A nanobody against a putative T6SS immunity lipoprotein

The surface covered by this nanobody consisted of strands and adjoining loops, with charged and polar side chains beside a hydrophobic patch. It belonged to a putative T6SS immunity periplasmic lipoprotein from Enterobacterales.

Target sequence: MKKHLLLFVPLFLSGCPMGDRINQHPAQAEVINGKLCVFVNQKNVVKNENILNVRIWKGGNNKYVYDKSYAMNPIPLEAGKCIPEISDFNFVSGAIYSITIQTPLNPYKTKFIFNKDGDEVRLEK

Starting nanobody: QVKLEESGGGLVQAGGSLRLSCAASGRSVSSFETGWFRQTPGKERELVAAIERSDGSTHYADSVKGRFTISRDNAKSTVYLQMNSLKPEDTAVYYCAAFENSRITWYWGPGTQVTVSS

This is the structural model for those sequences.
């Protein structure tokens, strides 16, 4: 911490005044080999960053149903690669989910209704 | 606000063992990803071991795998580092760290010296 001034600059004075705070980055959700796969397409990756956390919100809840941090075990956000913790999460059929892959500077989000009939998984978007 | 305080450091002969403790006050250790870092003069802090808040999964630096074990006691709001088979290269200041995912905030203890003599 420099003693000279209150630095508005540390955060986002160097960032775009209109863009960085809106959180418009999409993630994708698909069913691959009968399992939910959440990933970020290469075209949507904004910056090379490590994953900071993965969060799952389930409709009707006021808290995340899953909230894993990687701050002390950084892994890179790899474009097109399924997030294993999301694929292994036990989703409830008929529920709405919102999933965030957060990097230090950028969130990547997707939303869907999860449906499972026997072994068949389907997503409604 | 959480406050972290390490204890259990000291001088030990190579091959010996130490157990570090990190007591968290103000808020429960169960609210954080917690871990141990170490630093030698002239180098950056390096992760030694971490334990994830929600699922309890652990991660270790390659240099300590099989020798060090991190554990957590939520009732005592304390994180431990059991250090076995100590080597002179383990000599460092060991820092307890906590990361609060909801606030994206790091908390650090003041550190405890570990010295491993040959």
């Amino acid at each position: 911490m420099k003693k000279h001034l209150l630095l508005f600059v540390p955060l986002f004075l160097s960032g775009c005044p209109m863009g960085d705070r809106i959180n418009q980055h999409p993630a994708q959700a698909e069913v691959i080999n009968g399992k939910l796969c959440v990933f970020v397409n290469q075209k949507n990756v904004v910056k090379n960053e490590n994953i900071l956390n993965v969060r799952i919100w389930k409709g009707g809840n006021n808290k995340y149903v899953y909230d894993k941090s990687y701050a002390m075990n950084p892994i890179p956000l790899e474009a097109g690669k399924c997030i294993p913790e999301i694929s292994d999460f036990n989703f409830v059929s008929g529920a709405i989910y919102s999933i965030t892959i957060q990097t230090p500077l950028n969130p990547y989000k997707t939303k869907f209704i999860f449906n499972k009939d026997g072994d068949e998984v389907r997503l409604e978007k | 606000q959480v406050k972290l305080e390490e204890s259990g450091g000291g001088l030990v002969q190579a091959g010996g063992s130490l157990r570090l403790s990190c007591a968290a006050s103000g808020r429960s250790v169960s609210s954080f990803e917690t871990g141990w870092f170490r630093q030698t003069p002239g180098k950056e802090r390096e992760l030694v071991a971490a334990i994830e808040r929600s699922d309890g999964s652990t991660h270790y630096a390659d240099s300590v795998k099989g020798r060090f074990t991190i554990s957590r006691d939520n009732a005592k709001s304390t994180v431990y580092l059991q250090m076995n088979s100590l080597k002179p290269e383990d000599t460092a200041v060991y820092y307890c760290a906590a990361f609060e995912n909801s606030r994206i905030t790091w908390y650090w203890g003041p550190g405890t010296q570990v010295t491993v003599s040959s």

All structures and outcomes were computed, not measured in an assay. Numbering ran sequentially along each chain, following no antibody scheme. Every mutation was made in the binder, on the running best, beginning with the starting nanobody.

1. We began with Asn101 to Leu in CDR3, where the asparagine had hydrogen-bonded to target Asn53 and Asp67 and, through its backbone, Arg55. Introducing leucine was predicted to raise binding, and this became the running best. Leu101 lay against target Asn53, Arg55 and Gln102, whose carbon portions probably offered a useful packing surface. Binder Glu52 also gained a salt bridge to target Lys68.

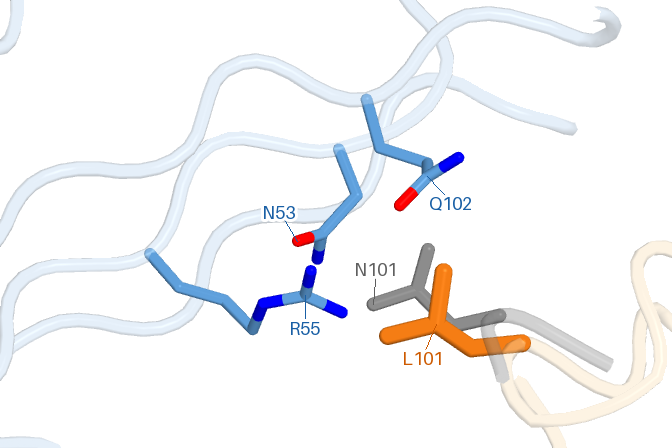
Asn101 to Leu, with the old binder laid onto the new pose: old side chain gray, new one orange, and target Asn53, Arg55 and Gln102 blue. The close-ups each come from a single predicted structure, whose polar contacts are dashed; the text counts only contacts that most of the models share.

2. Next came Glu52 to Tyr in CDR2. The glutamate had paired with target Lys68 and hydrogen-bonded to the backbone of Ser69. As modelled, the mutation appeared to impair binding. Tyrosine still touched Ser69 but made neither polar link, suggesting that packing could not replace the carboxylate.

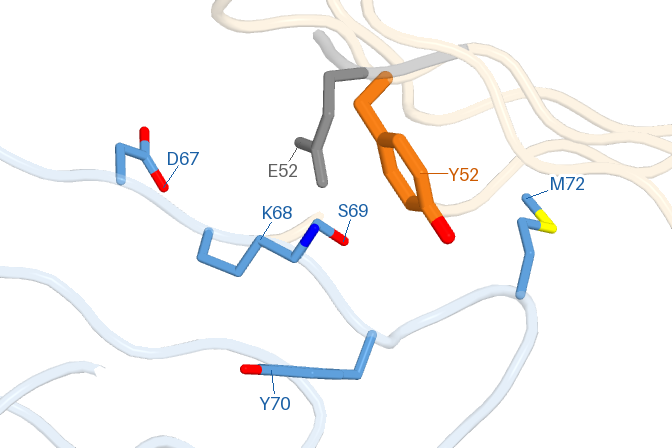
Glu52 to Tyr beside target Asp67, Lys68 and Ser69.

3. Ala97 to Met changed a CDR3 residue that rested against target Met72. Bearing methionine, the binder was expected to bind far less strongly. No reliable pose emerged, so crowding around Met72 was only a plausible explanation.

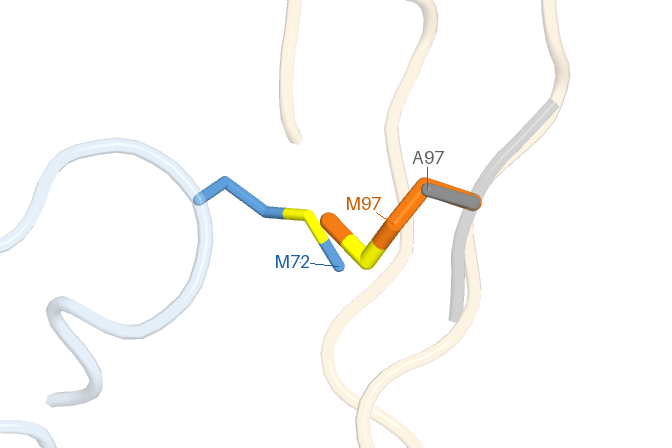
Ala97 to Met, laid onto the earlier pose, with target Met72.

4. This design combined His59 to Asp in CDR2 with Trp106 to Tyr in CDR3. The histidine had grazed target Asn73, while the tryptophan had contacted target Leu52 and Ala71 and hydrogen-bonded to the Ala71 backbone. The predicted call was better, and both mutations were carried forward. Asp59 made no lasting contact, whereas Tyr106 kept both interactions with Ala71. The smaller ring may have fitted better, but neither mutation could be credited alone.

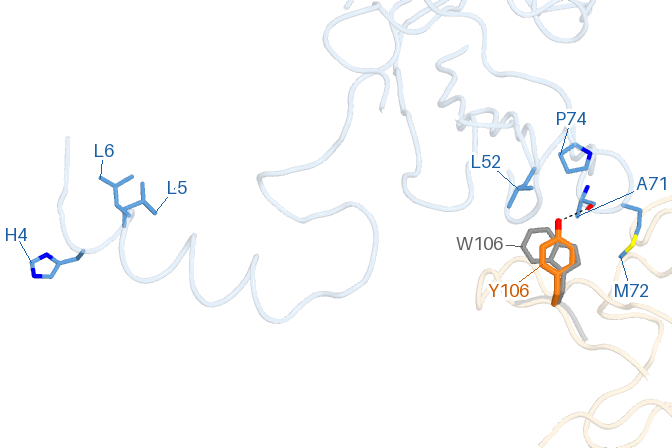
Trp106 to Tyr near target Leu52, Ala71, Met72 and Pro74.

5. Glu52 to Asn came with Leu101 to Val. The glutamate had held target Ser69, near the like charge of Asp67, and the leucine had covered target Asn53, Arg55 and Gln102. Predicted affinity declined steeply from the running best. Asn52 bonded to the Asp67 backbone, Val101 only brushed Asn53 and Arg55, and binder Glu33 lost contacts too. Both replacements may have been too short.

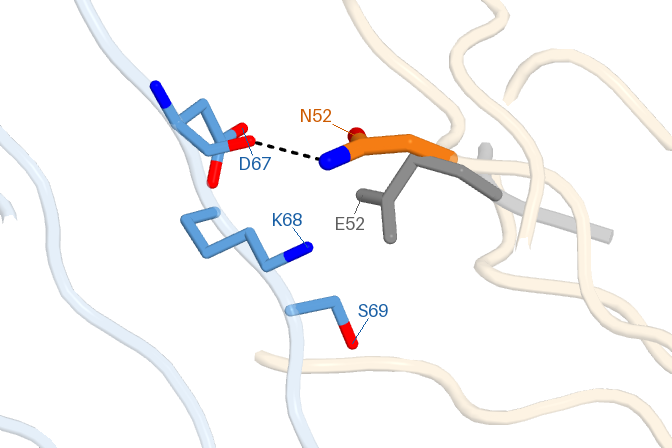
Glu52 to Asn beside target Asp67, Lys68 and Ser69.

6. Tyr106 to Phe altered the residue that sat against target Ala71 and hydrogen-bonded to its backbone. Introducing phenylalanine was predicted to lower binding. The ring still met Ala71, but the bond was gone, pointing to a role for the hydroxyl.

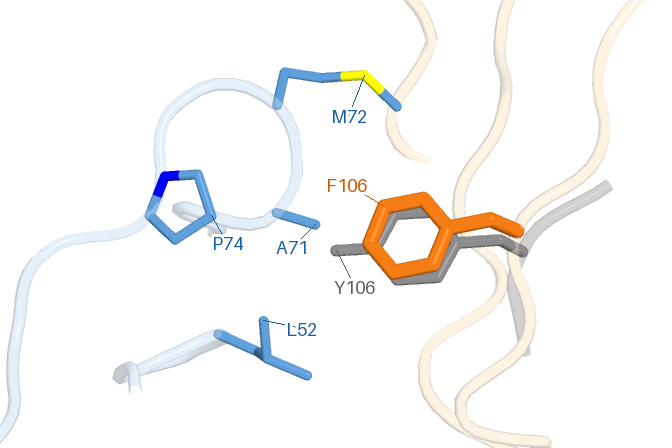
Tyr106 to Phe near target Leu52, Ala71, Met72 and Pro74.

7. In CDR1 came Glu33 to Asp. The glutamate had hydrogen-bonded to target Ser69 and the Ala71 backbone, and leaned on Ser69 and Met72. The modelled mutation appeared to enhance binding, and it joined the running best. Asp33 retained only the bond to Ser69, so the contacts did not explain the gain.

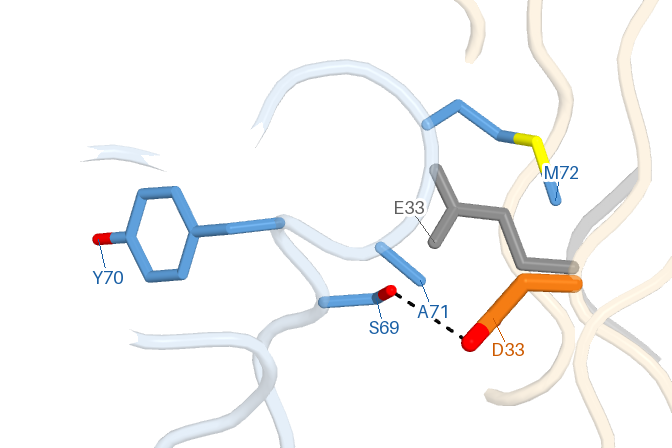
Glu33 to Asp beside target Ser69, Tyr70, Ala71 and Met72.

8. Then came Tyr106 to Thr. The tyrosine now touched target Met72 as well as Ala71, and kept its bond to the Ala71 backbone. With threonine, the binder was expected to bind much more weakly. It could not be placed with confidence, and presumably so short a side chain could not span the gap.

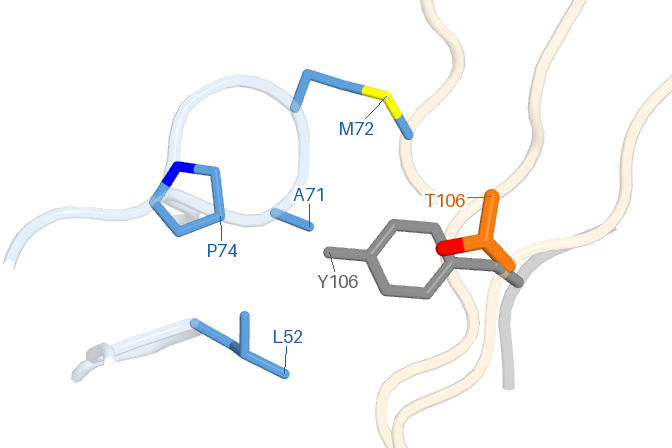
Tyr106 to Thr, laid onto the earlier pose, near target Ala71 and Met72.

9. Glu52 to Leu was paired with Leu101 to Arg. The glutamate had engaged target Lys68 and Ser69, and the leucine target Asn53, Arg55 and Gln102. The computed call was far worse, with no dependable pose. Losing the salt bridge or bringing a positive charge near Arg55 could each have contributed.

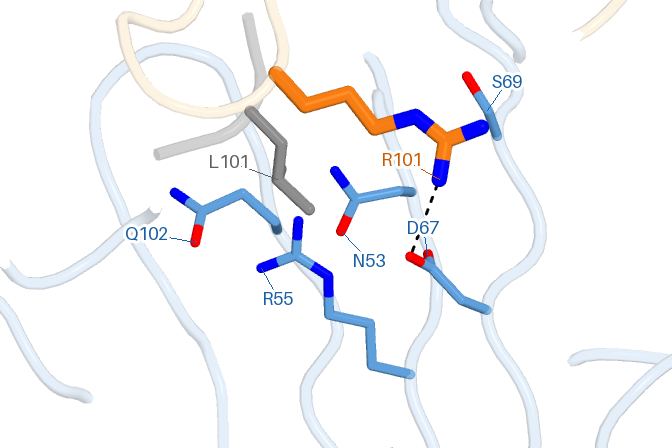
Leu101 to Arg near target Asn53, Arg55 and Gln102.

10. Ala97 to Phe returned to the methyl group adjoining target Met72. Predicted affinity fell far below the running best. The complex had no trustworthy arrangement, perhaps because a rigid ring needed the space that Met72 occupied.

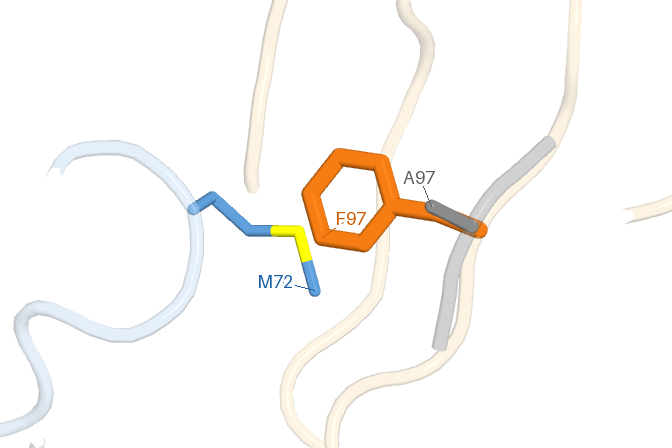
Ala97 to Phe, laid onto the earlier pose, with target Met72.

11. Phe99 to Ile replaced a CDR3 ring lying on target Leu52 and Ala71. Introducing isoleucine was predicted to lower binding sharply. Ile99 touched target Ala71 and Met72, binder Ile104 picked up target Leu52, and binder Leu101 lost target Arg55 and Gln102. The ring had probably helped position the surrounding loop.

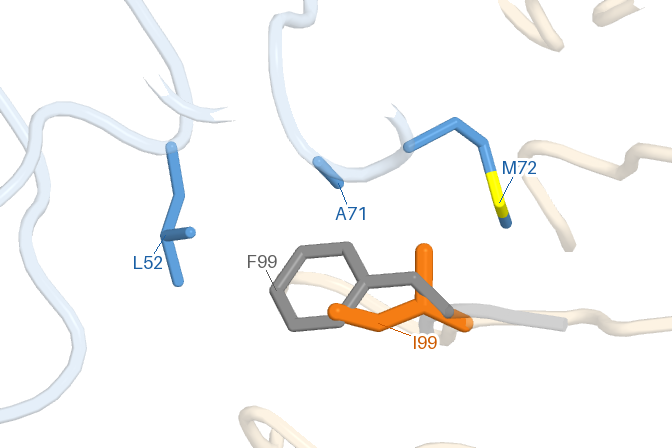
Phe99 to Ile beside target Leu52, Ala71 and Met72.

12. Asp33 to Gly changed the residue hydrogen-bonded to target Ser69. As modelled, it appeared to impair binding severely, and no convincing pose was found. Glycine offered no side chain for that bond and may also have loosened CDR1.

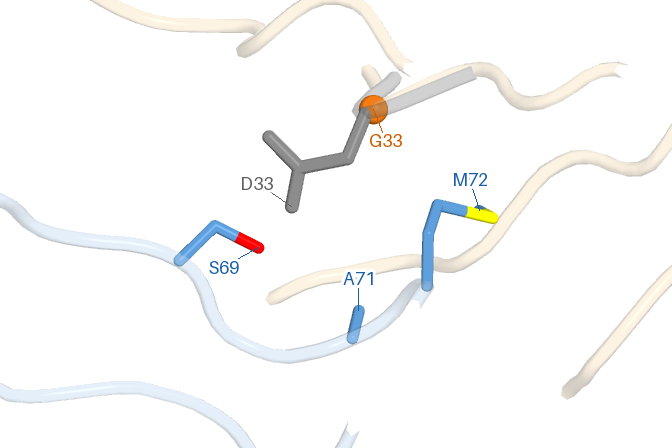
Asp33 to Gly, laid onto the earlier pose, with target Ser69, Ala71 and Met72.

13. Phe99 to Tyr added a hydroxyl to the ring covering target Leu52 and Ala71. Bearing tyrosine, the binder was expected to bind far less strongly. The same contacts persisted, leaving the result unexplained, although a hydroxyl can be costly to bury.

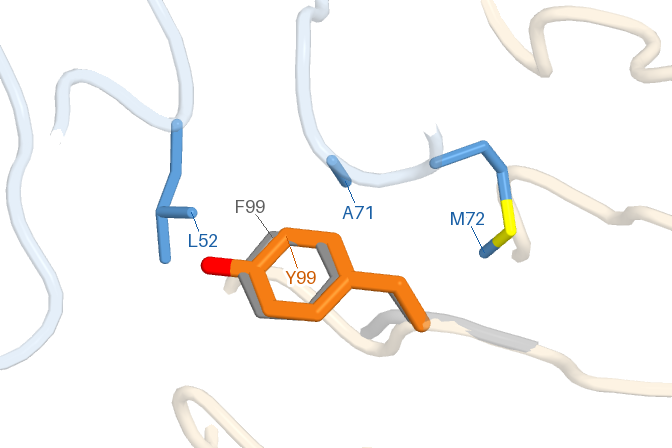
Phe99 to Tyr beside target Leu52, Ala71 and Met72.

14. Ser54 to Ala in CDR2 accompanied Ala97 to Met. The serine had touched target Asp67 and hydrogen-bonded to its backbone, while Ala97 had met target Met72. The predicted call was worse. Ala54 stayed against Asp67 without the bond, and Met97 lay against Met72. Methionine could thus be accommodated here, though its bulk, the missing bond, or both probably carried a cost.

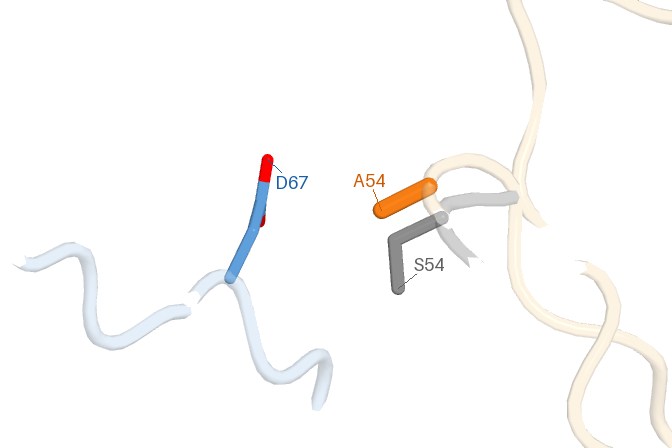
Ser54 to Ala beside target Asp67.

15. Ala50 to Trp in CDR2 came with Tyr106 to Met. Both old residues had contacted target Met72, and the tyrosine had also bonded to the target's Ala71 backbone. Computed affinity showed a large decline from the running best, and the pose was uncertain. Crowding by tryptophan and loss of the tyrosine were both possible causes.

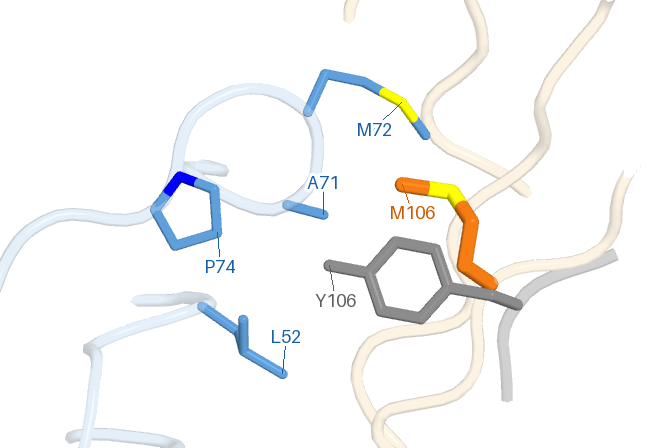
Tyr106 to Met, laid onto the earlier pose, near target Ala71 and Met72.

16. Tyr106 to Asn put an amide where the ring had met target Ala71 and Met72. Introducing it was predicted to lower binding greatly, and the binder had no reliable placement. Hydrogen-bonding ability was apparently insufficient without the ring's reach and surface.

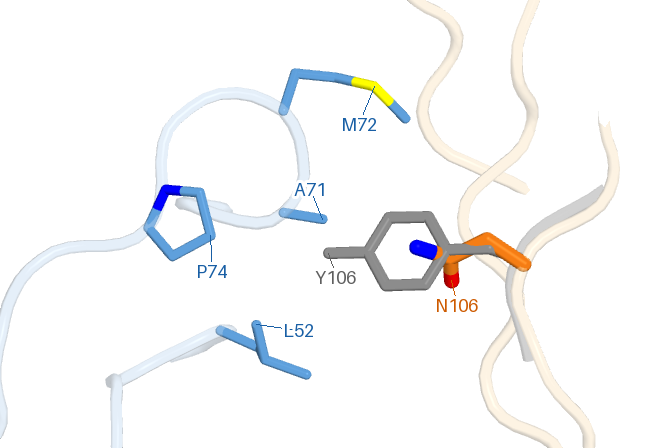
Tyr106 to Asn, laid onto the earlier pose, near target Ala71 and Met72.

17. Leu101 to Asp was combined with Ile104 to Val, also in CDR3. The leucine had covered target Asn53, Arg55 and Gln102, and the isoleucine target Gln102 and Pro104. The modelled pair appeared to weaken binding greatly. Asp101 hydrogen-bonded to target Asn53 and formed a salt bridge with Arg55, but Val104 touched only target Pro104, and binder Arg53 came near the like charge of target Arg55. The new polar links seemingly could not offset that repulsion and the lost packing.

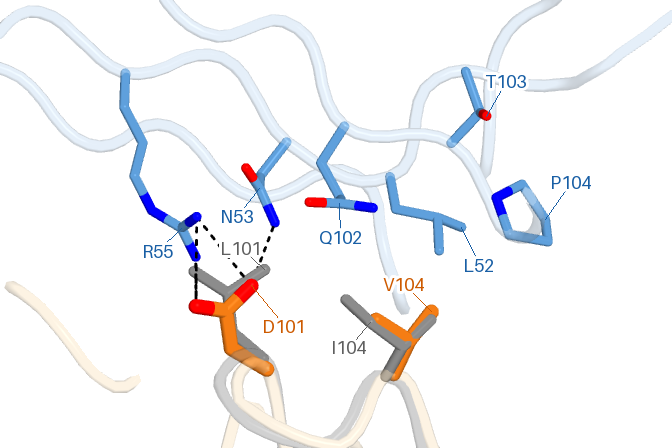
Leu101 to Asp and Ile104 to Val near target Asn53, Arg55, Gln102 and Pro104.

18. Gly35 to Val changed a CDR1 residue in glancing contact with target Met72. Bearing valine, the binder was expected to bind far more weakly. No credible pose emerged, possibly because the branched side chain took up room that Met72 needed.

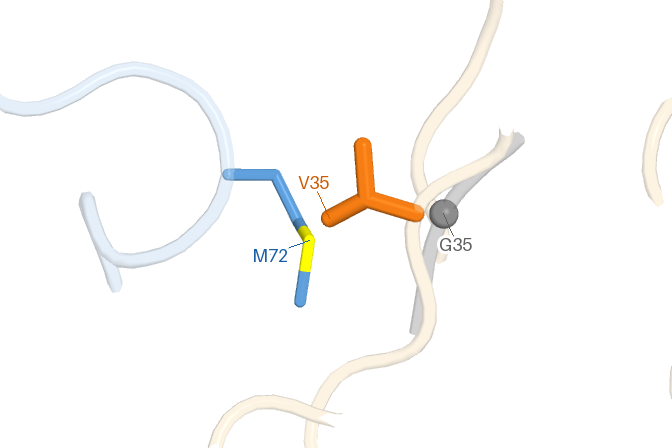
Gly35 to Val, laid onto the earlier pose, with target Met72.

The overall best was design 7, carrying Glu33 to Asp, His59 to Asp, Asn101 to Leu and Trp106 to Tyr. It was predicted to bind far better than the start, with a confidently modelled interface.

Final sequence: QVKLEESGGGLVQAGGSLRLSCAASGRSVSSFDTGWFRQTPGKERELVAAIERSDGSTDYADSVKGRFTISRDNAKSTVYLQMNSLKPEDTAVYYCAAFELSRITYYWGPGTQVTVSS

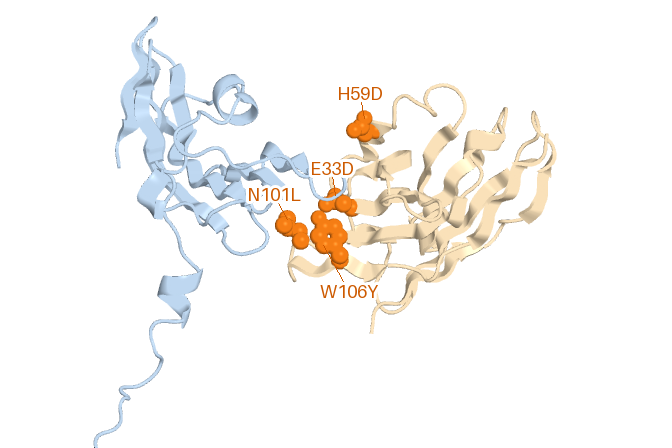
The final complex, with the target pale blue, the binder pale orange and side chains that differ from the start as orange spheres.

What, then, did this target want? The predictions favored a hydrophobic pocket for target Met72, lined by binder Phe37, Leu47, Ala50, Ala97 and Tyr106, with small residues at binder positions 35 and 97, and probably 50. Along CDR3, they favored phenylalanine at 99 over target Leu52 and Ala71, leucine at 101 across target Asn53, Arg55 and Gln102, and at 106 an aromatic residue able to hydrogen-bond to the target's Ala71 backbone.

On the polar side, they favored binder Asp33 bonding to target Ser69 and binder Glu52 engaging target Lys68 and Ser69, while binder Arg53 and Ser54 held target Asp67. They argued against adding bulk around target Met72, losing the ring or hydroxyl of binder Tyr106, and exchanging binder Phe99 even for tyrosine. Shorter or charged replacements for binder Leu101 also looked best avoided, although that evidence came from paired mutations.